# Polar strands and a lysine-rich helix: reading substitutions in a minibinder interface

The target was an SUI1 domain-containing protein from Sapindales, possibly one domain of a longer chain. SUI1 domains are best known from the translation initiation factor eIF1.

Target sequence: MVDLDVQIPSAFDPFSETKDSAPGAKGYVHLRVQQRNGKKCVTTVQGLREDFSYQKILKDLKKEFCCNGNVVQDKVMGKVLQLQGDQRMNVLNFLVKGKIVDKEQIKIHGF

The binder was an 86-residue helical minibinder.

Starting sequence: GDIEEAKKKLEKMKEMAEEMKDNPKDYEEDIEDINKELFDLDNYNDEIDDNEELMELVEEIYRLIGELERMIDELEFKEELEKKLQ

Predicted starting complex, target first:
Amino acid sequence: MVDLDVQIPSAFDPFSETKDSAPGAKGYVHLRVQQRNGKKCVTTVQGLREDFSYQKILKDLKKEFCCNGNVVQDKVMGKVLQLQGDQRMNVLNFLVKGKIVDKEQIKIHGF
Amino acid sequence: GDIEEAKKKLEKMKEMAEEMKDNPKDYEEDIEDINKELFDLDNYNDEIDDNEELMELVEEIYRLIGELERMIDELEFKEELEKKLQ
């Protein structure tokens, strides 16, 4: 049955996660990108600790990435950072370099 | 139509941001509100994407917001330094 072992036992992508069962159940930080139209995309950062100063983090990200951004409050997701463009890798590097979040707690999602 | 409404909104945002330069720390929440509305218009409103005049207004307001944020950072740094020298 060699040809039928095409399946890898851990077939799921550890960086691609389904929805959390409940808000705040895990301390994962989710980096997503959404295509607004053919010209624009927005990166979202969800799941940072609620005691962080999101406006301060946003100011630093805007300066470091030379991009525009915003903080929104979502009833289910809590506070979410929005950044113009695909900033997923830049955000990953910023959070890990600053020791704000462990790399293992960051989930990167695609388009 | 929607273009004229967007222009009026952007011109008002610009005017408000200019007035905040007198006392930027008093307007931190208002600056955040303008940034939110501007970001939504810039990234979630397709009607202004091809309008050069409106996009220039958007860029100008972003520059004003950045200036206000820098002024606030400088004021906060001065306050910290003054405390340290006491």

All structures and binding effects described here were computed; none were measured.

The site posed a mixed chemical problem. Target strands offered a little greasy surface, chiefly Val42 and Leu83, among polar residues such as Asn70, Gln82 and Gln84. Nearby stood positive charges: Arg36 and Lys40 on the strands, and Lys59, Lys62 and Lys63 on a helix. A binder had to cover the first group without leaving the second unanswered.

In the starting model, binder helix 2 and the loop after it covered the strands. Phe39 lay across Val42, Asn68, Gly69, Asn70, Gln82 and Leu83, while Asp42 paired with Lys40. On binder helix 3, Glu69 and Asp73 faced the target's lysines. Each variant below was compared with the parent sequence, meaning the best design up to that point.

## Glu32Thr/Lys36Leu

This variant changed two helix 2 residues, and its predicted binding was much weaker, so the parent sequence stayed as it was. In the parent, Glu32 rested on target Gln55 and Lys36 on target Asn70. The variant's model gave no dependable placement, so its contacts cannot explain the loss. Both new side chains were less polar, which may have suited these polar neighbors poorly, but the two effects were not separated.

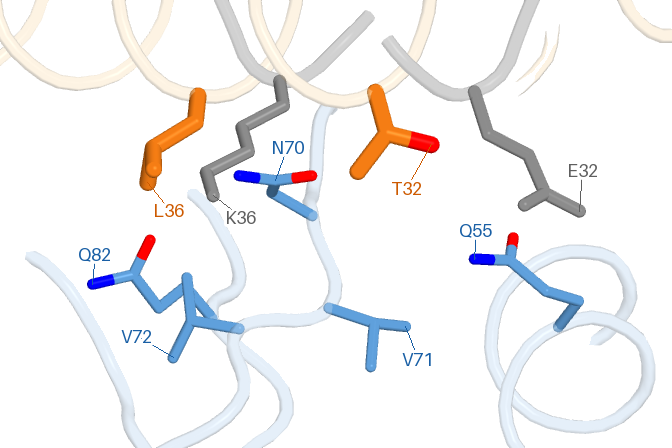
Glu32Thr/Lys36Leu near target Gln55 and Asn70, with the old side chains in gray, the new ones in orange and the target's residues in blue. Throughout, dashed lines are the polar contacts of just the one model drawn; the text follows the consensus of the predictions, so the two can differ.

## Asp26Glu/Asp42Asn/Tyr62Asn

With these three substitutions, on helices 2 and 3, predicted binding was again much weaker, and none was kept. Asp26 had no consistent target contact. Asp42 had a salt bridge and a backbone hydrogen bond to target Lys40, plus a hydrogen bond to Gln84; Tyr62 covered target Asn68. No reliable pose emerged for the variant. Asparagine at 42 removed a negative charge facing a lysine, a plausible contributor, though the trio cannot be untangled.

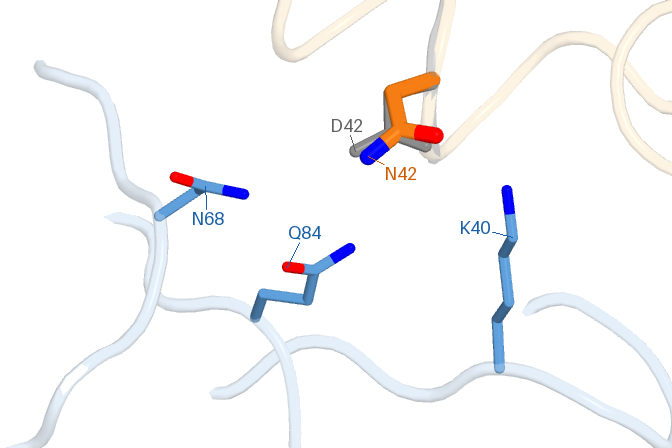
Asp42Asn, laid onto the earlier design's pose, near target Lys40, Asn68 and Gln84.

## Glu32Asp/Ile72Ser

Predicted binding was weaker for this pair, and the parent sequence was retained. Asp32 only grazed target Gln55, where Glu32 had rested firmly. On helix 3, Ile72 had brushed target Lys59, and Ser72 had no consistent contact. Asp73 also lost its salt bridge with target Lys63. Aspartate is one carbon shorter than glutamate, so reduced reach toward Gln55 may have mattered, but the second substitution leaves that open.

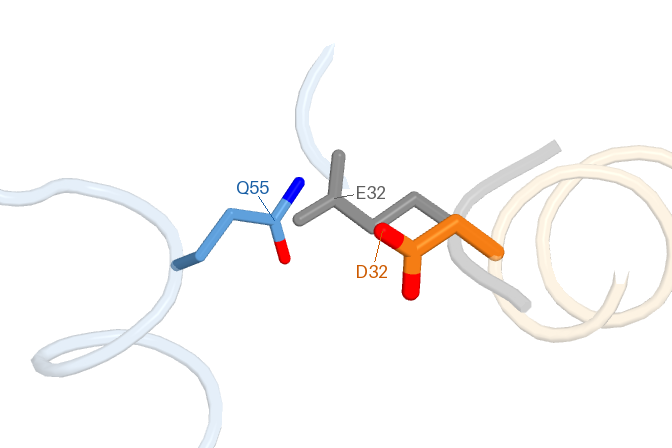
Glu32Asp near target Gln55.

## Lys36His/Arg70Asp

Here one substitution fell on helix 2 and one on helix 3, and predicted binding was stronger. Both His36 and Asp70 were carried into the parent sequence. Lys36 had only lain against target Asn70; His36 kept that contact and added a hydrogen bond. Arg70 had lacked a consistent partner, whereas Asp70 formed a salt bridge with target Lys63. Binder Asp46 also gained one with target Arg36. Replacing a positive charge with a negative one beside lysines probably helped, though the pair shares the credit.

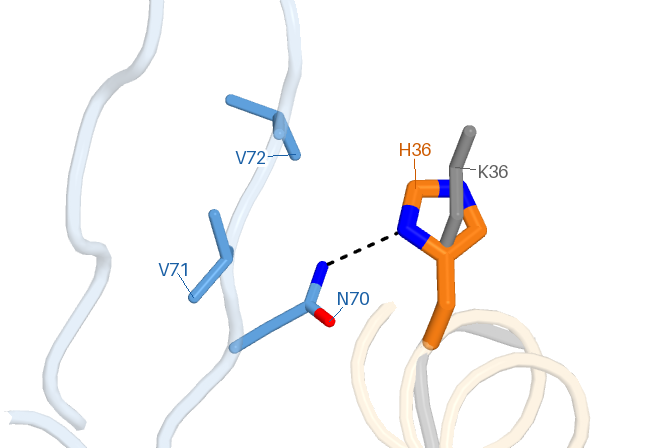
Lys36His near target Asn70, Val71 and Val72, with the old binder laid onto the new pose.

## Glu69Tyr/Asp70Glu

These neighboring helix 3 substitutions left predicted binding much weaker, so Glu69 and Asp70 remained. Glu69 had lain against target Lys59 and paired with Lys62; Tyr69 merely skimmed Gln55. Asp70 had paired with Lys63, while Glu70 only touched Lys59 lightly. Binder Asp50 lost a salt bridge with target Lys39 as well. The likeliest reason is the loss of charge pairing along the lysine-rich helix. Glu70 was still acidic, so charge without a well-placed partner was apparently not enough.

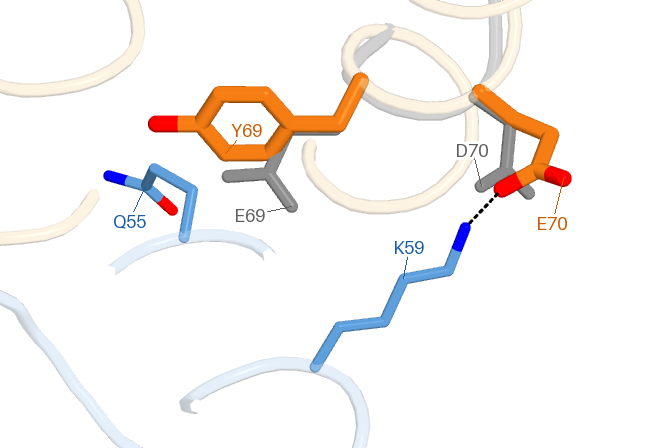
Glu69Tyr/Asp70Glu near target Gln55 and Lys59, with the old binder laid onto the new pose.

## Glu32Asp

Tested alone in the newer parent sequence, this helix 2 substitution gave weaker predicted binding and was not adopted. The contact with target Gln55 again thinned to a light touch, and binder Asp46 lost its salt bridge with target Arg36. Since charge was unchanged, the shorter side chain is the probable cause. This single change supports the suspicion raised by the earlier pair.

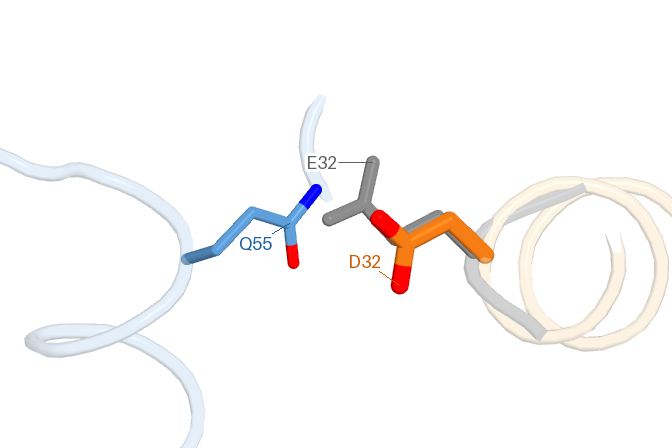
Glu32Asp alone, near target Gln55.

## Asn43Met

This single helix 2 substitution made predicted binding stronger, and Met43 joined the parent sequence. Asn43 had touched target Val42, hydrogen-bonded to Gln84 and made a backbone hydrogen bond to Arg36. Met43 gave up those hydrogen bonds but spread over Lys40, Val42 and Gln84. Elsewhere, Asp42 lost its hydrogen bond to Gln84 and Asp46 its salt bridge with Arg36. The gain despite these losses suggests that a longer, greasier side chain suited the surface around Val42.

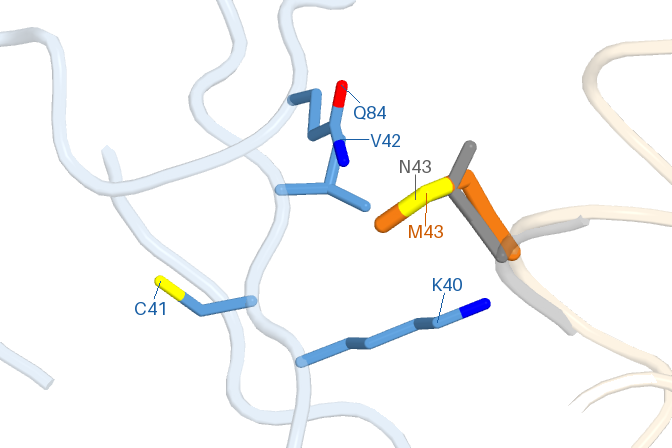
Asn43Met near target Lys40, Cys41, Val42 and Gln84.

## His36Phe/Ile65Glu

For this pair, on helices 2 and 3, predicted binding was weaker, and His36 and Ile65 stayed. Phe36 covered target Asn70 and Val72 but lost the hydrogen bond that His36 had made to Asn70. Residue 65 grazed target Lys62 both before and after. Phe39 also lost its contact with Val42. An aromatic ring without hydrogen-bonding ability may have been a poorer match for Asn70, although Ile65Glu could have contributed.

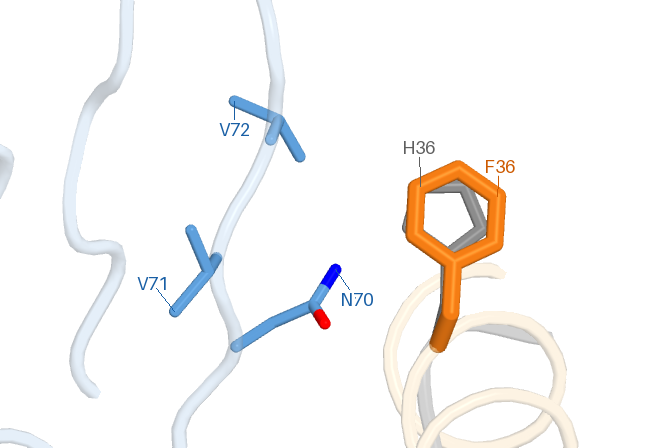
His36Phe near target Asn70, Val71 and Val72.

## Tyr62Asn

Changed alone, this helix 3 residue gave weaker predicted binding, and Tyr62 was kept. Both side chains lay against target Asn68, so the list of contacts does not itself explain the drop. The smaller asparagine probably covered less surface than the tyrosine ring.

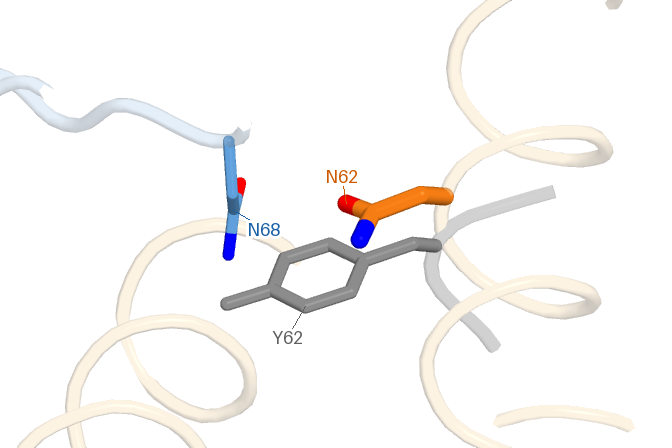
Tyr62Asn near target Asn68.

## Glu32Tyr/Tyr44Phe/Met71Arg

This variant combined substitutions on helix 2, the following loop and helix 3. Its predicted binding was stronger, and all three entered the parent sequence. Tyr32 lay against target Gln55, as Glu32 had. Tyr44 had touched only Arg36, whereas Phe44 reached Arg36, Val42 and Gln82. Residue 71 had no consistent target contact in either form, and Asp49 lost a packing contact with Lys40. The less polar Phe44 may have favored the wider contact near Val42, but no single substitution can claim the gain.

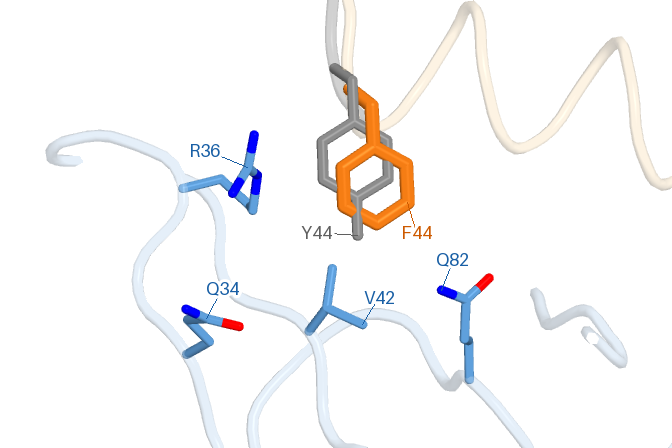
Tyr44Phe near target Gln34, Arg36, Val42 and Gln82.

## Glu11Leu/Glu82Leu

One substitution sat on helix 1 and the other on helix 3; predicted binding was about the same, and neither was carried forward. None of the side chains, old or new, had a consistent target contact. Positions away from the interface would be expected to have little direct influence.

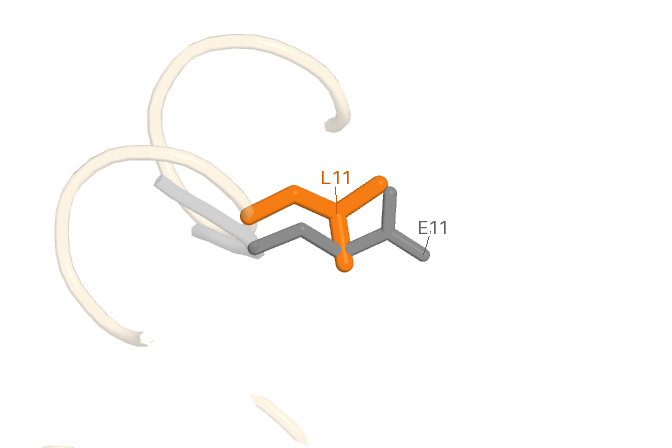
Glu11Leu, with no target residue close enough to be drawn.

## Asp26Glu/Phe44Tyr/Tyr62Asn

Predicted binding was weaker with this trio, which was set aside. Residue 26 still lacked a consistent partner. Tyr44 kept target Arg36 but lost Val42 and Gln82, while Asn62 exchanged packing on Asn68 for a hydrogen bond. There were gains too: Phe39 touched Leu83, Asp42 hydrogen-bonded to Asn68, and Asp70 paired with Lys59. These did not offset whatever was lost. Tyr62Asn had already weakened predicted binding alone, so it may account for part of the result; the share due to Phe44Tyr is unresolved.

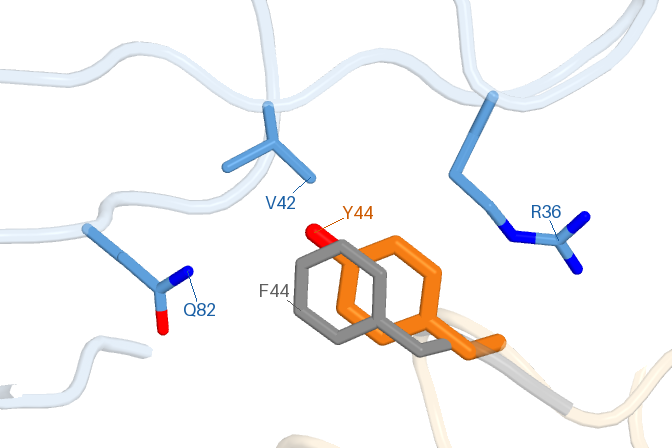
Phe44Tyr near target Arg36, Val42 and Gln82.

## Phe39Trp/Asp73Glu

Predicted binding was essentially unchanged by this pair, on helices 2 and 3, and the parent sequence stood. Phe39 had covered target Asn68, Gly69, Asn70 and Gln82. Trp39 added Val42, Leu83 and Gln84, with a hydrogen bond to Gln82. Glu73 kept the salt bridge with Lys59 but lost the one with Lys63. Asn35 gained a hydrogen bond to Asn70 and Asp70 a salt bridge with Lys59, while Met43 lost Val42 and Phe44 lost Gln82. Gains and losses may have balanced; the larger ring's extra contacts brought no clear net benefit.

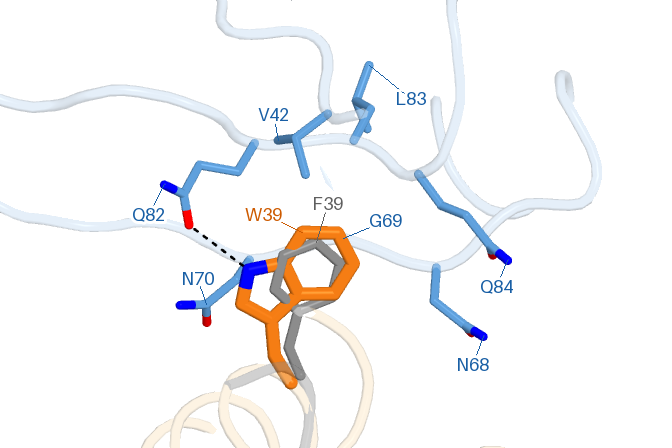
Phe39Trp near target Val42, Asn68, Gly69, Asn70, Gln82, Leu83 and Gln84.

## Met43Phe/Ile72Leu

This helix 2 and helix 3 pair had much weaker predicted binding, so Met43 and Ile72 remained. Phe43 lay against target Arg36 and Val42 and made a backbone hydrogen bond to Arg36, but lost Lys40 and Gln84. Neighboring Phe44 lost its contacts with Arg36, Val42 and Gln82. Asp49 gained packing on Lys40, and Glu69 a backbone hydrogen bond to Lys59. Residue 72 had no consistent contact either way. A bulky, rigid ring at 43 may have crowded out Phe44, though the pairing leaves some doubt.

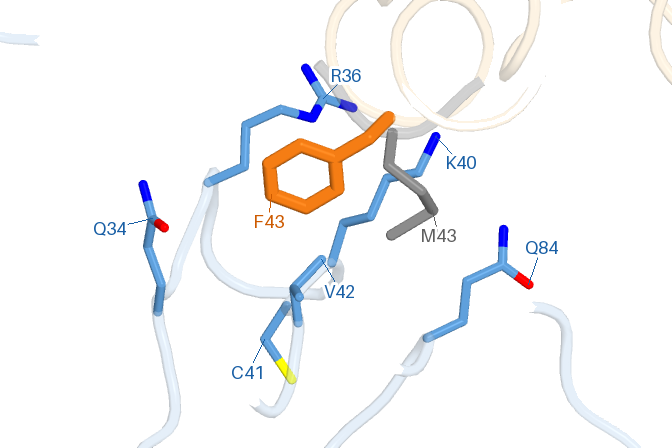
Met43Phe near target Gln34, Arg36, Lys40, Cys41, Val42 and Gln84.

## Glu4Ala/Asp40Gln/Glu59Gly

These substitutions, spread over all three helices, left predicted binding about the same, and none was adopted. Positions 4 and 59 lacked consistent target contacts throughout. Gln40 lightly touched target Asn70, Val72 and Gln82, where Asp40 had no steady partner, and Phe44 lost its contact with Gln82. Such faint new touches probably added little.

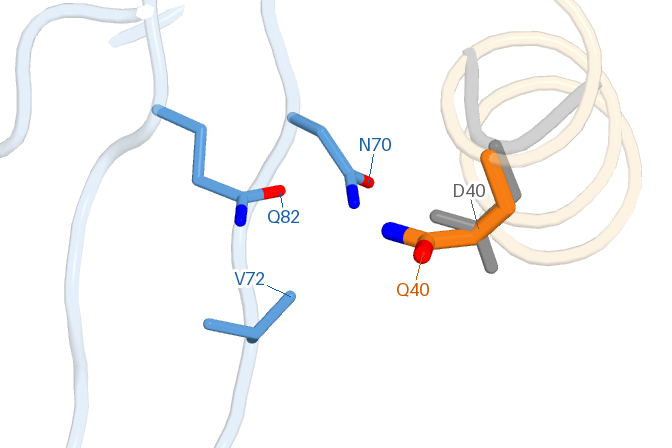
Asp40Gln near target Asn70, Val72 and Gln82.

## Phe39Tyr/Glu69Gln

Predicted binding was much weaker for this pair, on helices 2 and 3, and both parent residues were retained. Phe39 had covered target Asn68, Gly69, Asn70 and Gln82; Glu69 had lain against Lys59 and paired with Lys62. The variant's pose was unreliable, leaving no contacts to interpret. Glutamine removed the charge that had paired with Lys62, a likely cost, but the effect of Tyr39 cannot be separated from it.

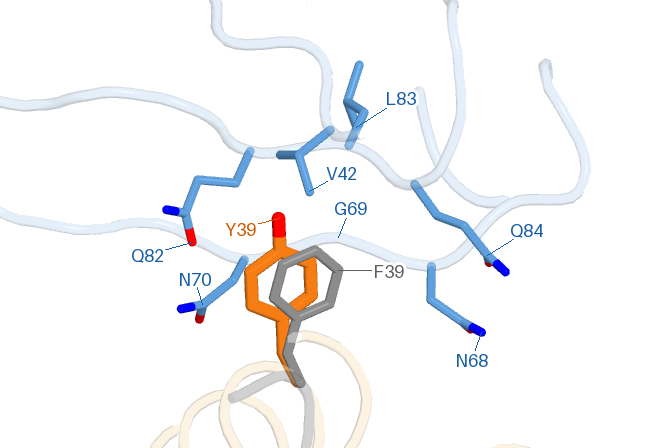
Phe39Tyr, laid onto the earlier design's pose, near target Val42, Asn68, Gly69, Asn70, Gln82, Leu83 and Gln84.

## Lys8Arg

Predicted binding was about the same after this helix 1 substitution, and Lys8 stayed. Neither side chain had a consistent target contact, and the positive charge was preserved, so little change would be expected.

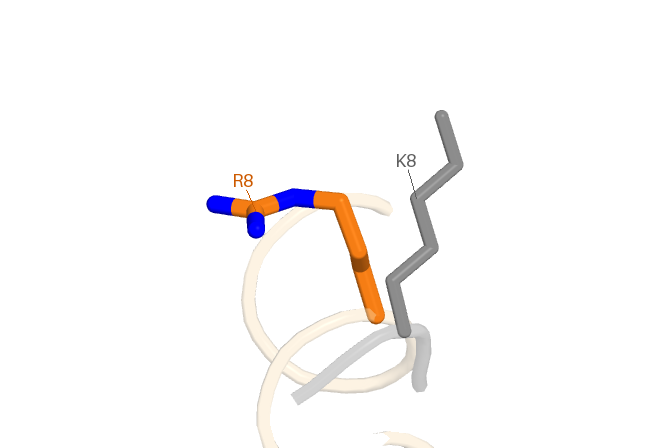
Lys8Arg, with no target residue close enough to be drawn.

## The resulting design

The best design overall was the parent sequence carrying Glu32Tyr, Lys36His, Asn43Met, Tyr44Phe, Arg70Asp and Met71Arg. Its predicted binding was much stronger than that of the starting sequence.

Final sequence: GDIEEAKKKLEKMKEMAEEMKDNPKDYEEDIYDINHELFDLDMFNDEIDDNEELMELVEEIYRLIGELEDRIDELEFKEELEKKLQ

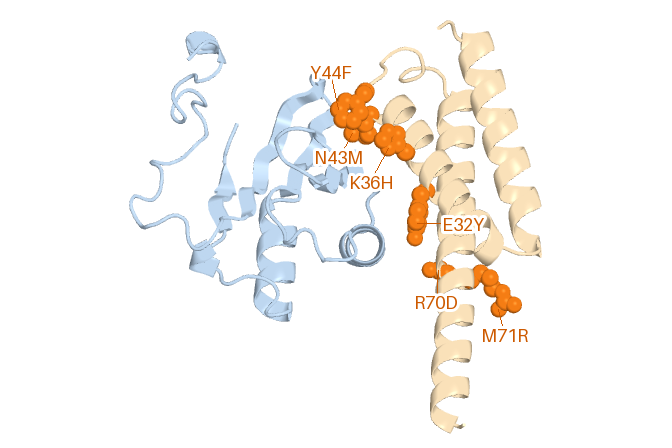
The whole final complex, with the target in pale blue, the binder in pale orange and the side chains that differ from the start as orange spheres.

## What this target wants from a binder

The predictions favored a greasy center on binder helix 2 and its loop. Phe39 covered target Asn68 through Asn70 and Gln82, and tryptophan there gave no clear advantage. Met43 had the firmest support, since it improved predicted binding alone; phenylalanine there fared much worse, though in a pair. Phe44 matched the surface around Val42, but its own contribution was never isolated.

Around that center, fit mattered. Position 32 favored a side chain long enough to rest on Gln55: shortening glutamate to aspartate weakened predicted binding even alone, while tyrosine appeared in a stronger combination. Position 36 seemed to favor histidine, which could both cover and hydrogen-bond to Asn70. Tyr62 was preferable to asparagine against Asn68.

On binder helix 3, acidic side chains suited target Lys59, Lys62 and Lys63. Glu69, Asp70 and Asp73 filled these roles, with the caveat that substitutions there were tested only in combinations. Asp42, Asp46 and Asp49 served the Lys40 and Asn37 side of the site, though only Asp42 was varied, and never alone.

The predictions therefore advise against shortening position 32, shrinking Tyr62, or placing a bulky ring at 43. They also caution, less certainly, against giving up acids that face lysines. Changes at positions far from the target, such as 8 and 11, offered little.